Interface edits to a minibinder against an Asticcacaulis CYTH domain-containing protein

Target sequence: MPVENERKYVLSPDFDAGRLKDWSAIDIRQAYLDDGPRLRQYGDTYLFTYKKWVPQAQELVEIETAIAPDDFNMLWPLCVEAIRKTRYIKETDDGEWVVDFLRDEAGAVYFVLAEIELPRFKAAPDQVPLEIADHIIHAVAADDNRFTNKKLAERLYARSLLAEVVP

Starting binder, 69 residues: SEELRRENKKRIKKAAGILMIIGHKKLERKLDKIIDLFFQGEDEEAKKRLDKLEKELEKEVRKYLKRKQ

The predicted pose of the binder on its target:
Amino acid sequence: MPVENERKYVLSPDFDAGRLKDWSAIDIRQAYLDDGPRLRQYGDTYLFTYKKWVPQAQELVEIETAIAPDDFNMLWPLCVEAIRKTRYIKETDDGEWVVDFLRDEAGAVYFVLAEIELPRFKAAPDQVPLEIADHIIHAVAADDNRFTNKKLAERLYARSLLAEVVP
Amino acid sequence: SEELRRENKKRIKKAAGILMIIGHKKLERKLDKIIDLFFQGEDEEAKKRLDKLEKELEKEVRKYLKRKQ
Repeated sequence: MPVENERKYVLSPDFDAGRLKDWSAIDIRQAYLDDGPRLRQYGDTYLFTYKKWVPQAQELVEIETAIAPDDFNMLWPLCVEAIRKTRYIKETDDGEWVVDFLRDEAGAVYFVLAEIELPRFKAAPDQVPLEIADHIIHAVAADDNRFTNKKLAERLYARSLLAEVVP
Repeated sequence: SEELRRENKKRIKKAAGILMIIGHKKLERKLDKIIDLFFQGEDEEAKKRLDKLEKELEKEVRKYLKRKQ
């Protein structure tokens, strides 16, 4: 199903989001209820997602629906594995670049990660956007799994990893 | 010096690893401040605070291990 081919780049911890003024920006929060449903705020849209594999049909049943903000806010404290970020998006000849600013519960940025999803078998983008190129402190190797969103959601882990790769 | 900065990296990584195991919010915040100092290039101040943090961590690890027995 998901054969992702992406490259990731760690940006300077003090990278200024103002450099991305011309990029589209969206606030994202997502987390999971203990029984499996996902809550995701994507800008002004609040989504509830349930996925279940149905062996008899050999199908993945997925229900995703918008829910009221008040319902989202009522459910949010019950969730685990919360991720909060501001995502900046730019379309380029290489594809869609994103820069994610990972935020703690107080809204403070603790990690900045740029990503580009590439066509299968393409090793690297042809050009890194000028807004970020000089602020990359670490290019993540394709086989380095330390920089997944799930792992970086743990603030202390992410900050320690950042300290490891800063010059 | 480059040596001090390299040693601070190792010590930060070790302290973070311990705190991810035992869980201690106050000490985690202290380590976060040390990491901020490290990013700012304040390597001597980061070392001073690491010295203190490691002594506090030693005590907390002992408490944690006793609770596990």

The site lay at the target's C-terminal end, along the helical stretch from R155 to E164 and the tail residues V166 and P167, with P13 nearby. Binder helix 1 reached the tail through R5 and K9, and the nonpolar L156 and Y157 through M20. Helix 2 set acids against the target's R155 and R159, and hydrophobic side chains against L162, A163 and V166. All structures and binding changes here were computed, and none was checked by experiment. Every edit was to the binder, and each variant was compared with the incumbent, the best design up to that point.

1. K9E+A16I+L31Q. Binder K9 hydrogen-bonded to the backbone of target V166, while A16 rested on target L156 and L31 grazed it. When these edits were introduced, the predicted complex was far weaker, and no reliable binding mode emerged. Glutamate cannot replace lysine as a hydrogen-bond donor, but the changes around L156 may have mattered too.

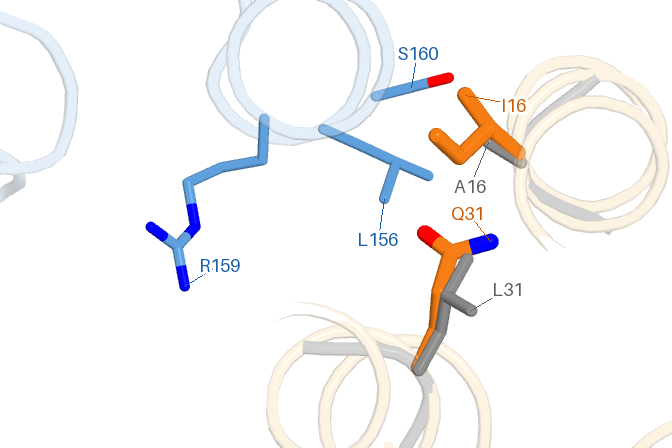
A16I and L31Q laid onto the starting pose near target L156, R159 and S160, with old side chains gray, new ones orange and target residues blue. These views use one predicted model apiece and draw its polar contacts as dashes; a bond that most other predictions lack is treated as absent in the text.

2. K9I+F38W. Binder K9 held the backbone of target V166, and F38 lay against target A163. Carrying these edits, the binder was predicted to interact far more weakly than the incumbent and could not be placed with confidence. Isoleucine has no side-chain donor, and tryptophan may have been too large beside A163.

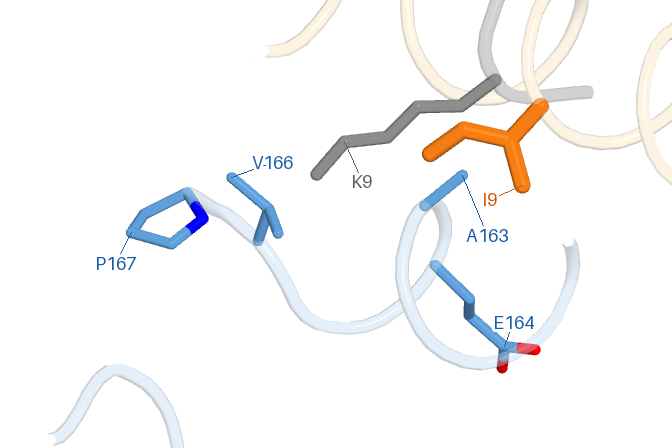
K9I with target A163, E164, V166 and P167.

3. R5M+K9Y+L19W. Binder R5 and K9 hydrogen-bonded to the backbone of target P167 and V166, respectively, and L19 brushed target L156. Modelling suggested far poorer binding, with the placement unresolved. Replacing both long, basic donors probably released the target's tail, although the bulk of W19 was another possible cause.

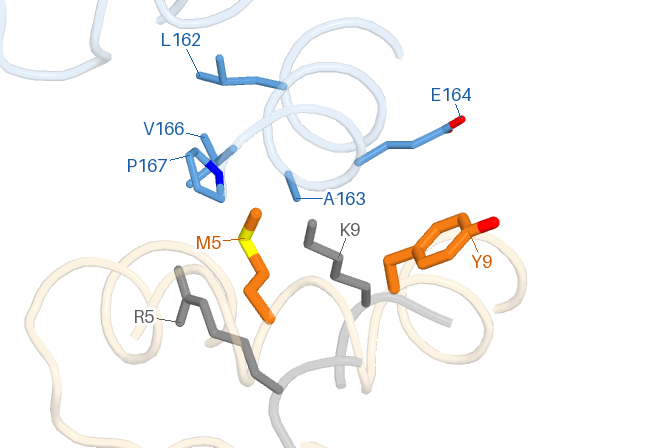
K9Y and R5M laid onto the starting pose near target L162, A163, E164, V166 and P167.

4. K13Y+A16I+I35W. Binder K13 formed a salt bridge with target E164, A16 sat against target L156, and I35 leaned on target R159. With these edits, the complex was expected to be far less stable, and no dependable arrangement was found. Tyrosine gave up the charge pairing, and the larger residues at 16 and 35 may have held the helices apart.

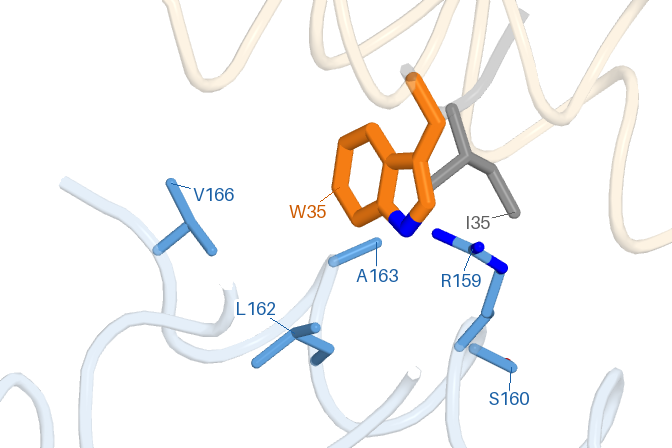
I35W with target R159, S160, L162, A163 and V166.

5. R5Q+L19V+D36N. Binder R5 bonded to the backbone of target P167, L19 skimmed target L156, and D36 paired with target R159. This variant was predicted to leave the binder far less able to bind. Q5 hardly reached P167, and N36 kept a hydrogen bond to R159 without the salt bridge. Binder V19 and L31 settled against L156 and K13 against target E164, while A16 lost L156 and F39 lost target P13. The added packing apparently did not make up for neutralizing the charged residues.

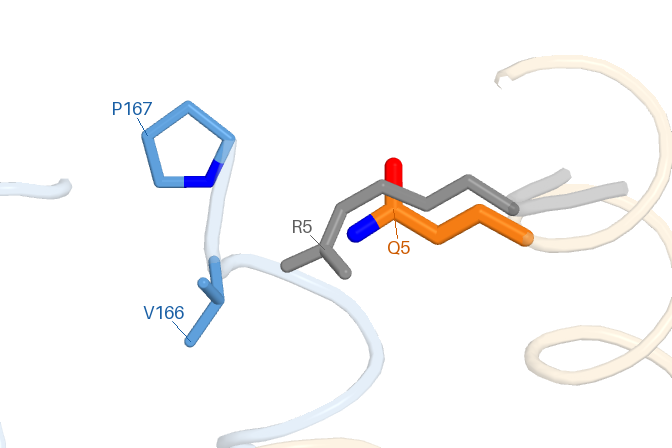
R5Q with target V166 and P167.

6. D32E+F39L+Q40E. Binder D32 formed salt bridges with target R155 and R159, F39 covered target P13, L162, A163 and V166, and Q40 had no lasting contact. When these edits were introduced, the predicted complex was tighter, and the variant became the incumbent. E32 lay along R155 and kept that salt bridge, L39 touched only L162 and V166, and E40 stayed free. Binder K13 gained packing against target E164, and A16 left target L156. Glutamate's extra reach and leucine's smaller size may have seated helix 2 better, but neither was tested alone.

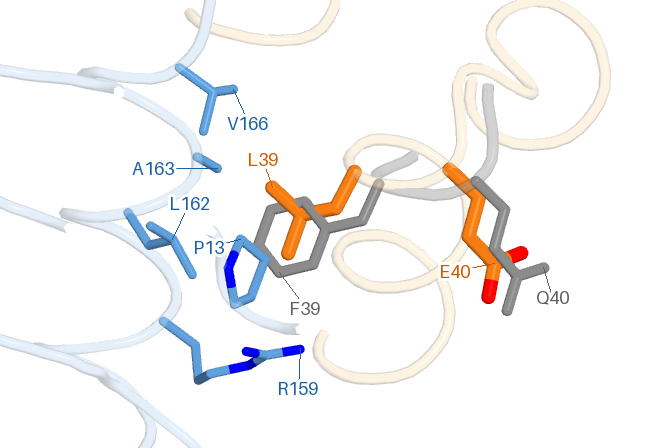
F39L and Q40E with target P13, R159, L162, A163 and V166.

7. R5M+E28Q+L31A. In the new incumbent, binder R5 both bonded to and lay against target P167, while E28 and L31 flanked target L156. Carrying these edits, the binder had a far weaker predicted interaction and no trustworthy placement. Methionine removed the donor and alanine reduced the nonpolar cover of L156, plausibly loosening both ends of the site.

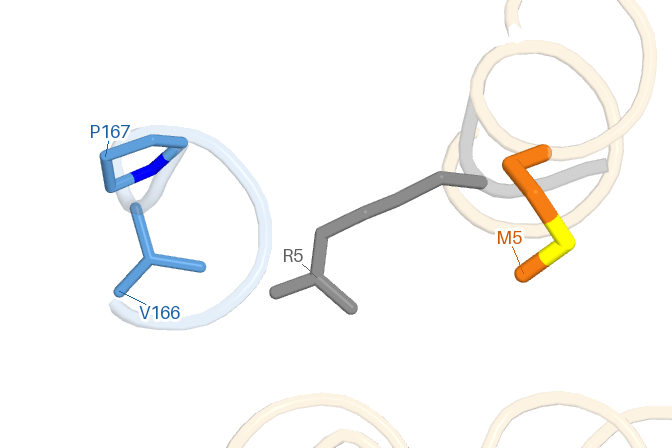
R5M laid onto the incumbent's pose near target V166 and P167.

8. K13R+M20E+E40Y. Binder K13 lay against target E164 and paired with its charge, M20 covered target L156 and Y157, and E40 was free. Modelling suggested far poorer binding. R13 kept the salt bridge without the packing, neither E20 nor Y40 engaged the target, and binder I35 picked up target S160. The likeliest cost was trading methionine for a carboxylate at a hydrophobic patch.

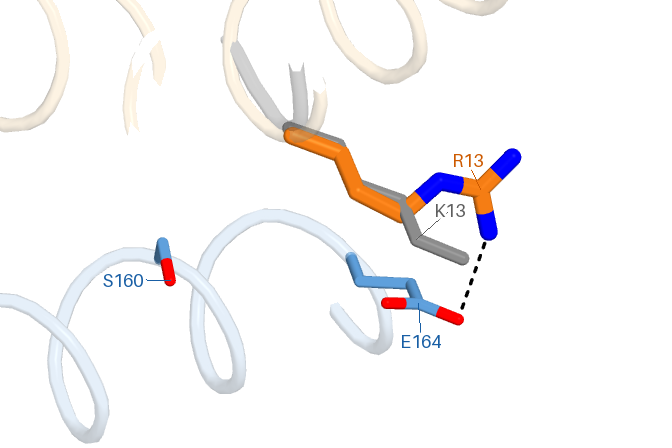
K13R with target S160 and E164.

9. I12T+L31F+E32D. Binder I12 rested on target A163, L31 on target L156, and E32 on target R155, with which it also paired. With these edits, the complex was expected to be far less stable. T12 only grazed target S160 and A163, while F31 contacted L156 and S160. D32 bridged R155 and R159 and made a backbone hydrogen bond with R159. Binder E28 also paired with R155, but F38 lost target A163 and V166. The extra polar contacts seemingly did not repay the hydrophobic packing lost around A163.

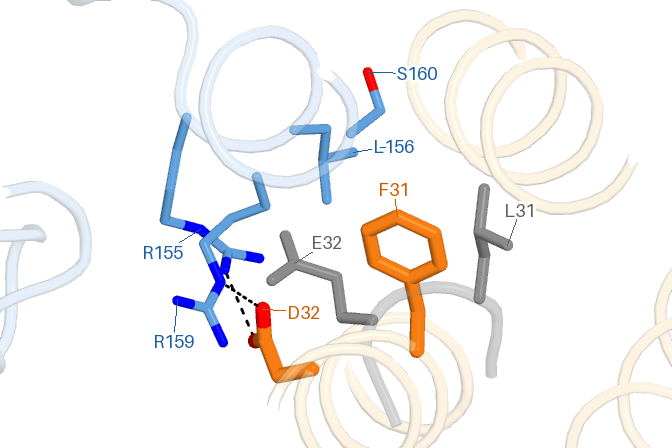
E32D and L31F with target R155, L156, R159 and S160.

10. R11F+F38L. Binder R11 made no persistent contact, and F38 sat against target A163 and V166. This variant was predicted to bind better and became the incumbent. F11 stayed off the target, and L38 kept only A163. Binder K9 gained packing against V166 and I35 against A163, while R5 lost its packing against target P167. The smaller leucine may have let its neighbours settle closer, though an indirect effect of F11 could not be excluded.

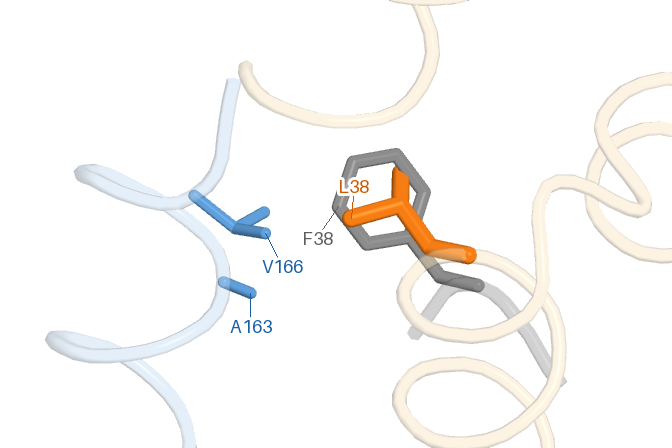
F38L with target A163 and V166.

11. I12Y+K13E. Binder I12 now only brushed target S160 and A163, and K13 remained paired with target E164. When these edits were introduced, the predicted complex was far weaker, with no well-defined geometry. E13 would face a like charge, and tyrosine may have crowded the target helix.

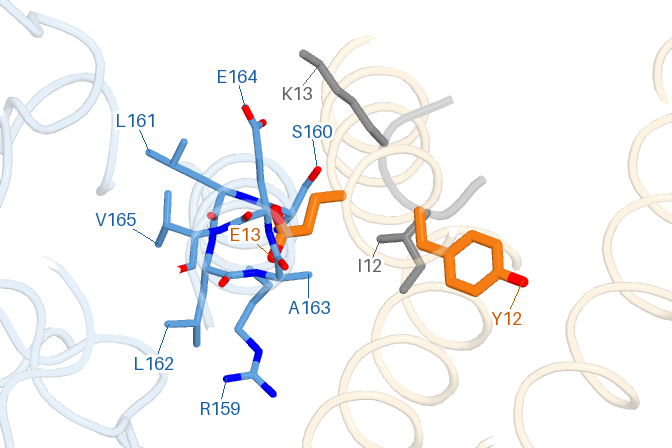
K13E and I12Y laid onto the incumbent's pose near the target stretch from R159 to V165.

12. E2K+G23K+K68Q. Binder E2 in helix 1, G23 in a loop and K68 in helix 3 had no sustained contact with the target. Carrying these edits, the binder roughly matched the incumbent in predicted binding and did not replace it. The new side chains also stayed clear of the target, which probably explained why the added positive charge mattered little.

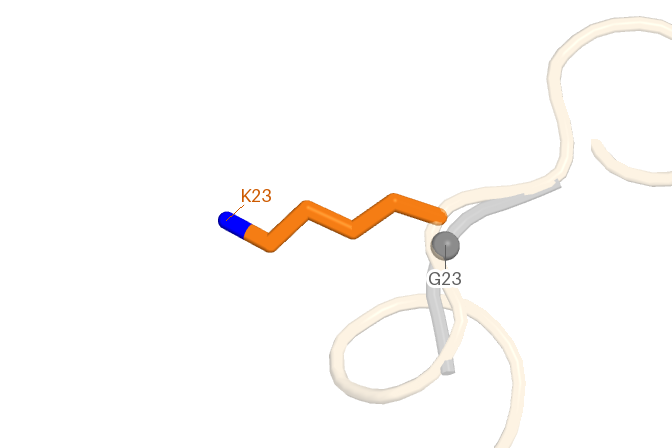
G23K, with no target residue close enough to draw.

13. R6Q+A46V+K68Q. Binder R6 in helix 1, and A46 and K68 in helix 3, all lay outside the interface. Modelling suggested essentially unchanged binding, so the incumbent stayed. None of the replacements engaged the target. R6 appeared dispensable despite sitting next to R5, as successive residues in a helix point in different directions.

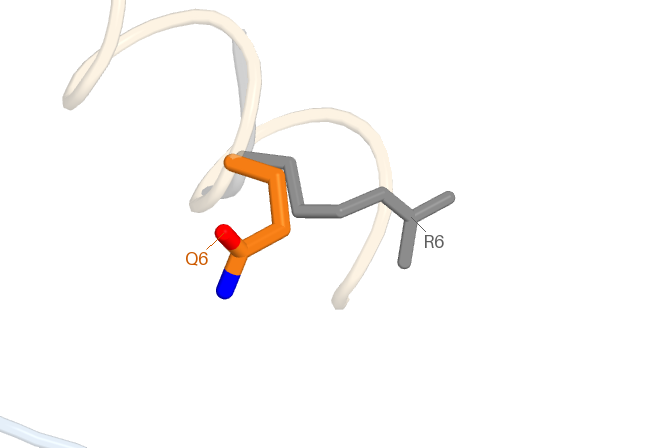
R6Q, with no target residue within drawing range.

14. K9S+E28R+E32S. Binder K9 bonded to and lay against target V166, E28 touched target L156, and E32 by now bridged both target R155 and R159. With these edits, the complex was expected to be far less stable, and its arrangement was uncertain. Serine was probably too short to substitute at either position, and R28 added positive charge near the target's arginines.

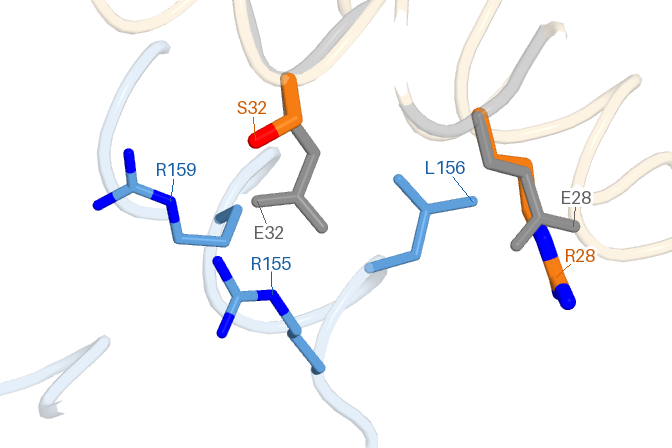
E32S and E28R laid onto the incumbent's pose near target R155, L156 and R159.

15. K9Q+L38R. Binder K9 gripped target V166, and L38 rested on target A163. This variant was predicted to be far less able to bind, with no convincing docked position. Glutamine can donate a hydrogen bond but lacks lysine's reach and charge, and arginine brought a charge to a nonpolar contact. Either could have been responsible.

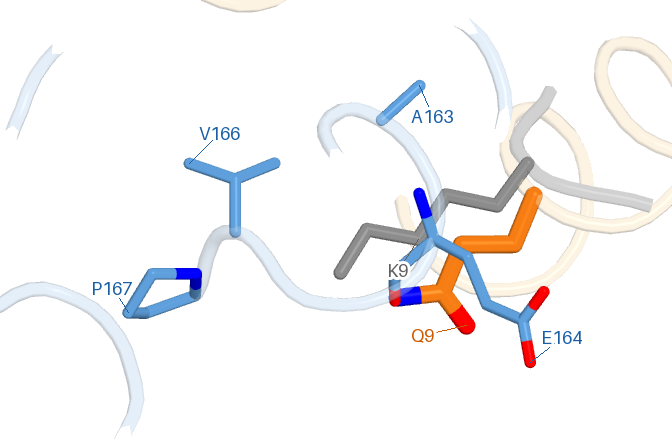
K9Q laid onto the incumbent's pose near target A163, E164, V166 and P167.

16. I12H+E32K+L38A. Binder I12 skimmed target S160 and A163, E32 paired with target R155 and R159, and L38 met A163. When these edits were introduced, the predicted complex was far weaker and could not be modelled reliably. K32 would be repelled by the arginines, and alanine probably left a gap over A163.

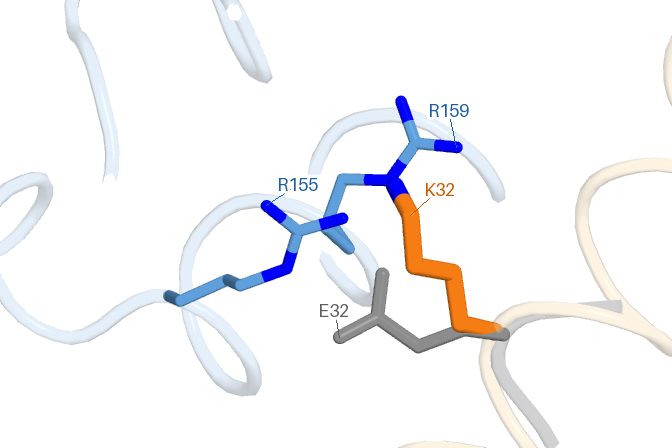
E32K laid onto the incumbent's pose near target R155 and R159.

17. K9D+K13R+L19V. Binder K9 held target V166, K13 paired with target E164, and L19 lightly touched target L156. Carrying these edits, the binder had a far weaker predicted interaction and no settled position. R13 and V19 had each appeared in weaker variants that still docked, so suspicion fell mainly on aspartate, which is short, acidic and unable to donate the backbone hydrogen bond.

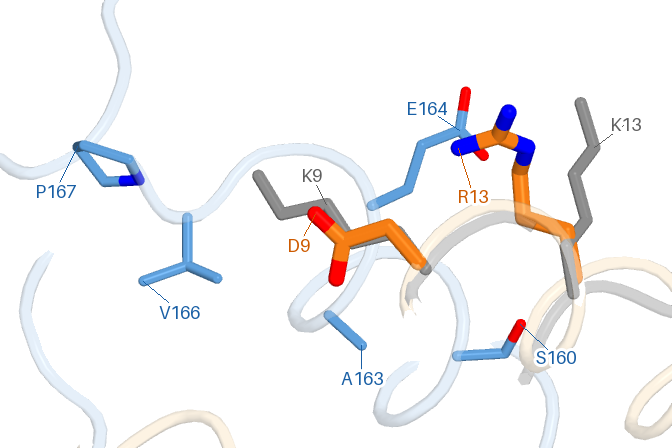
K13R and K9D laid onto the incumbent's pose near target S160, A163, E164, V166 and P167.

18. K9N+L19F+L31V. Binder K9 bonded to the backbone of target V166, while L19 and L31 sat at the edge of target L156. Modelling suggested far poorer binding, again without a credible placement. Asparagine was probably too short to reach the tail, though reshaping the surface around L156 may have contributed.

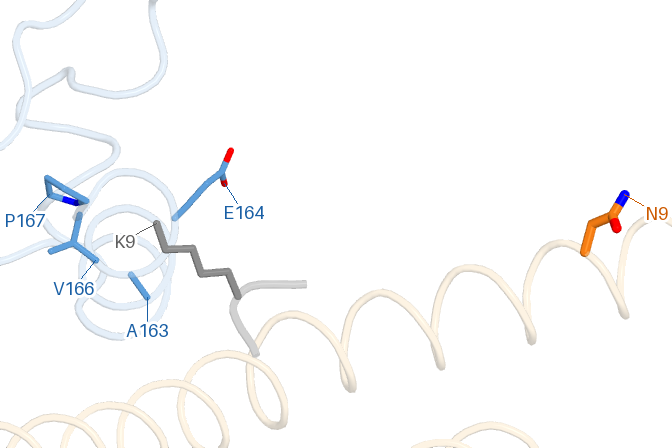
K9N laid onto the incumbent's pose near target A163, E164, V166 and P167.

The best design was variant 10, carrying R11F+D32E+F38L+F39L+Q40E. Its predicted binding was far better than that of the starting binder, and its interface was modelled with confidence.

Final binder: SEELRRENKKFIKKAAGILMIIGHKKLERKLEKIIDLLLEGEDEEAKKRLDKLEKELEKEVRKYLKRKQ

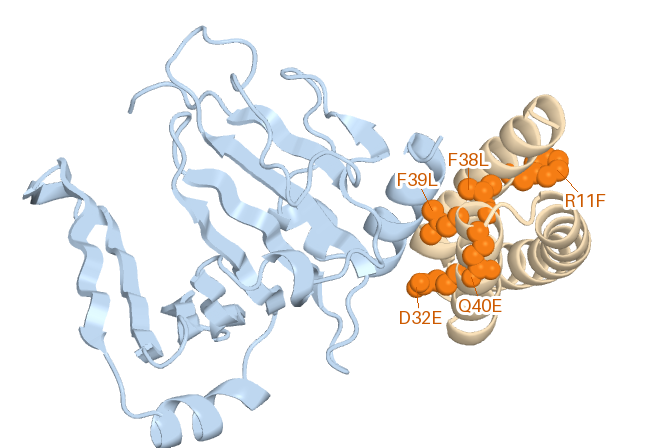
The final complex, with the target pale blue, the binder pale orange and side chains that differ from the start as orange spheres.

The predictions favored long, basic side chains on binder helix 1: R5 and K9 for the backbone of target P167 and V166, and K13 for target E164. Every variant that replaced K9 lost a reliable placement, although each carried other edits too. On helix 2, they favored the acids E32 and D36 opposite target R155 and R159.

Nonpolar contacts completed the interface, with binder M20 over target L156 and Y157, E28 also against L156, and I35 against target R159 and A163. The favored design had leucine in place of phenylalanine at 38 and 39, facing target L162, A163 and V166. The predictions argued against removing or reversing the paired charges, putting charges at 20 or 38, and adding large aromatics along the contact face, while the remote changes in variants 12 and 13 made little difference. Because edits always came in groups, these preferences for individual positions remained inferences.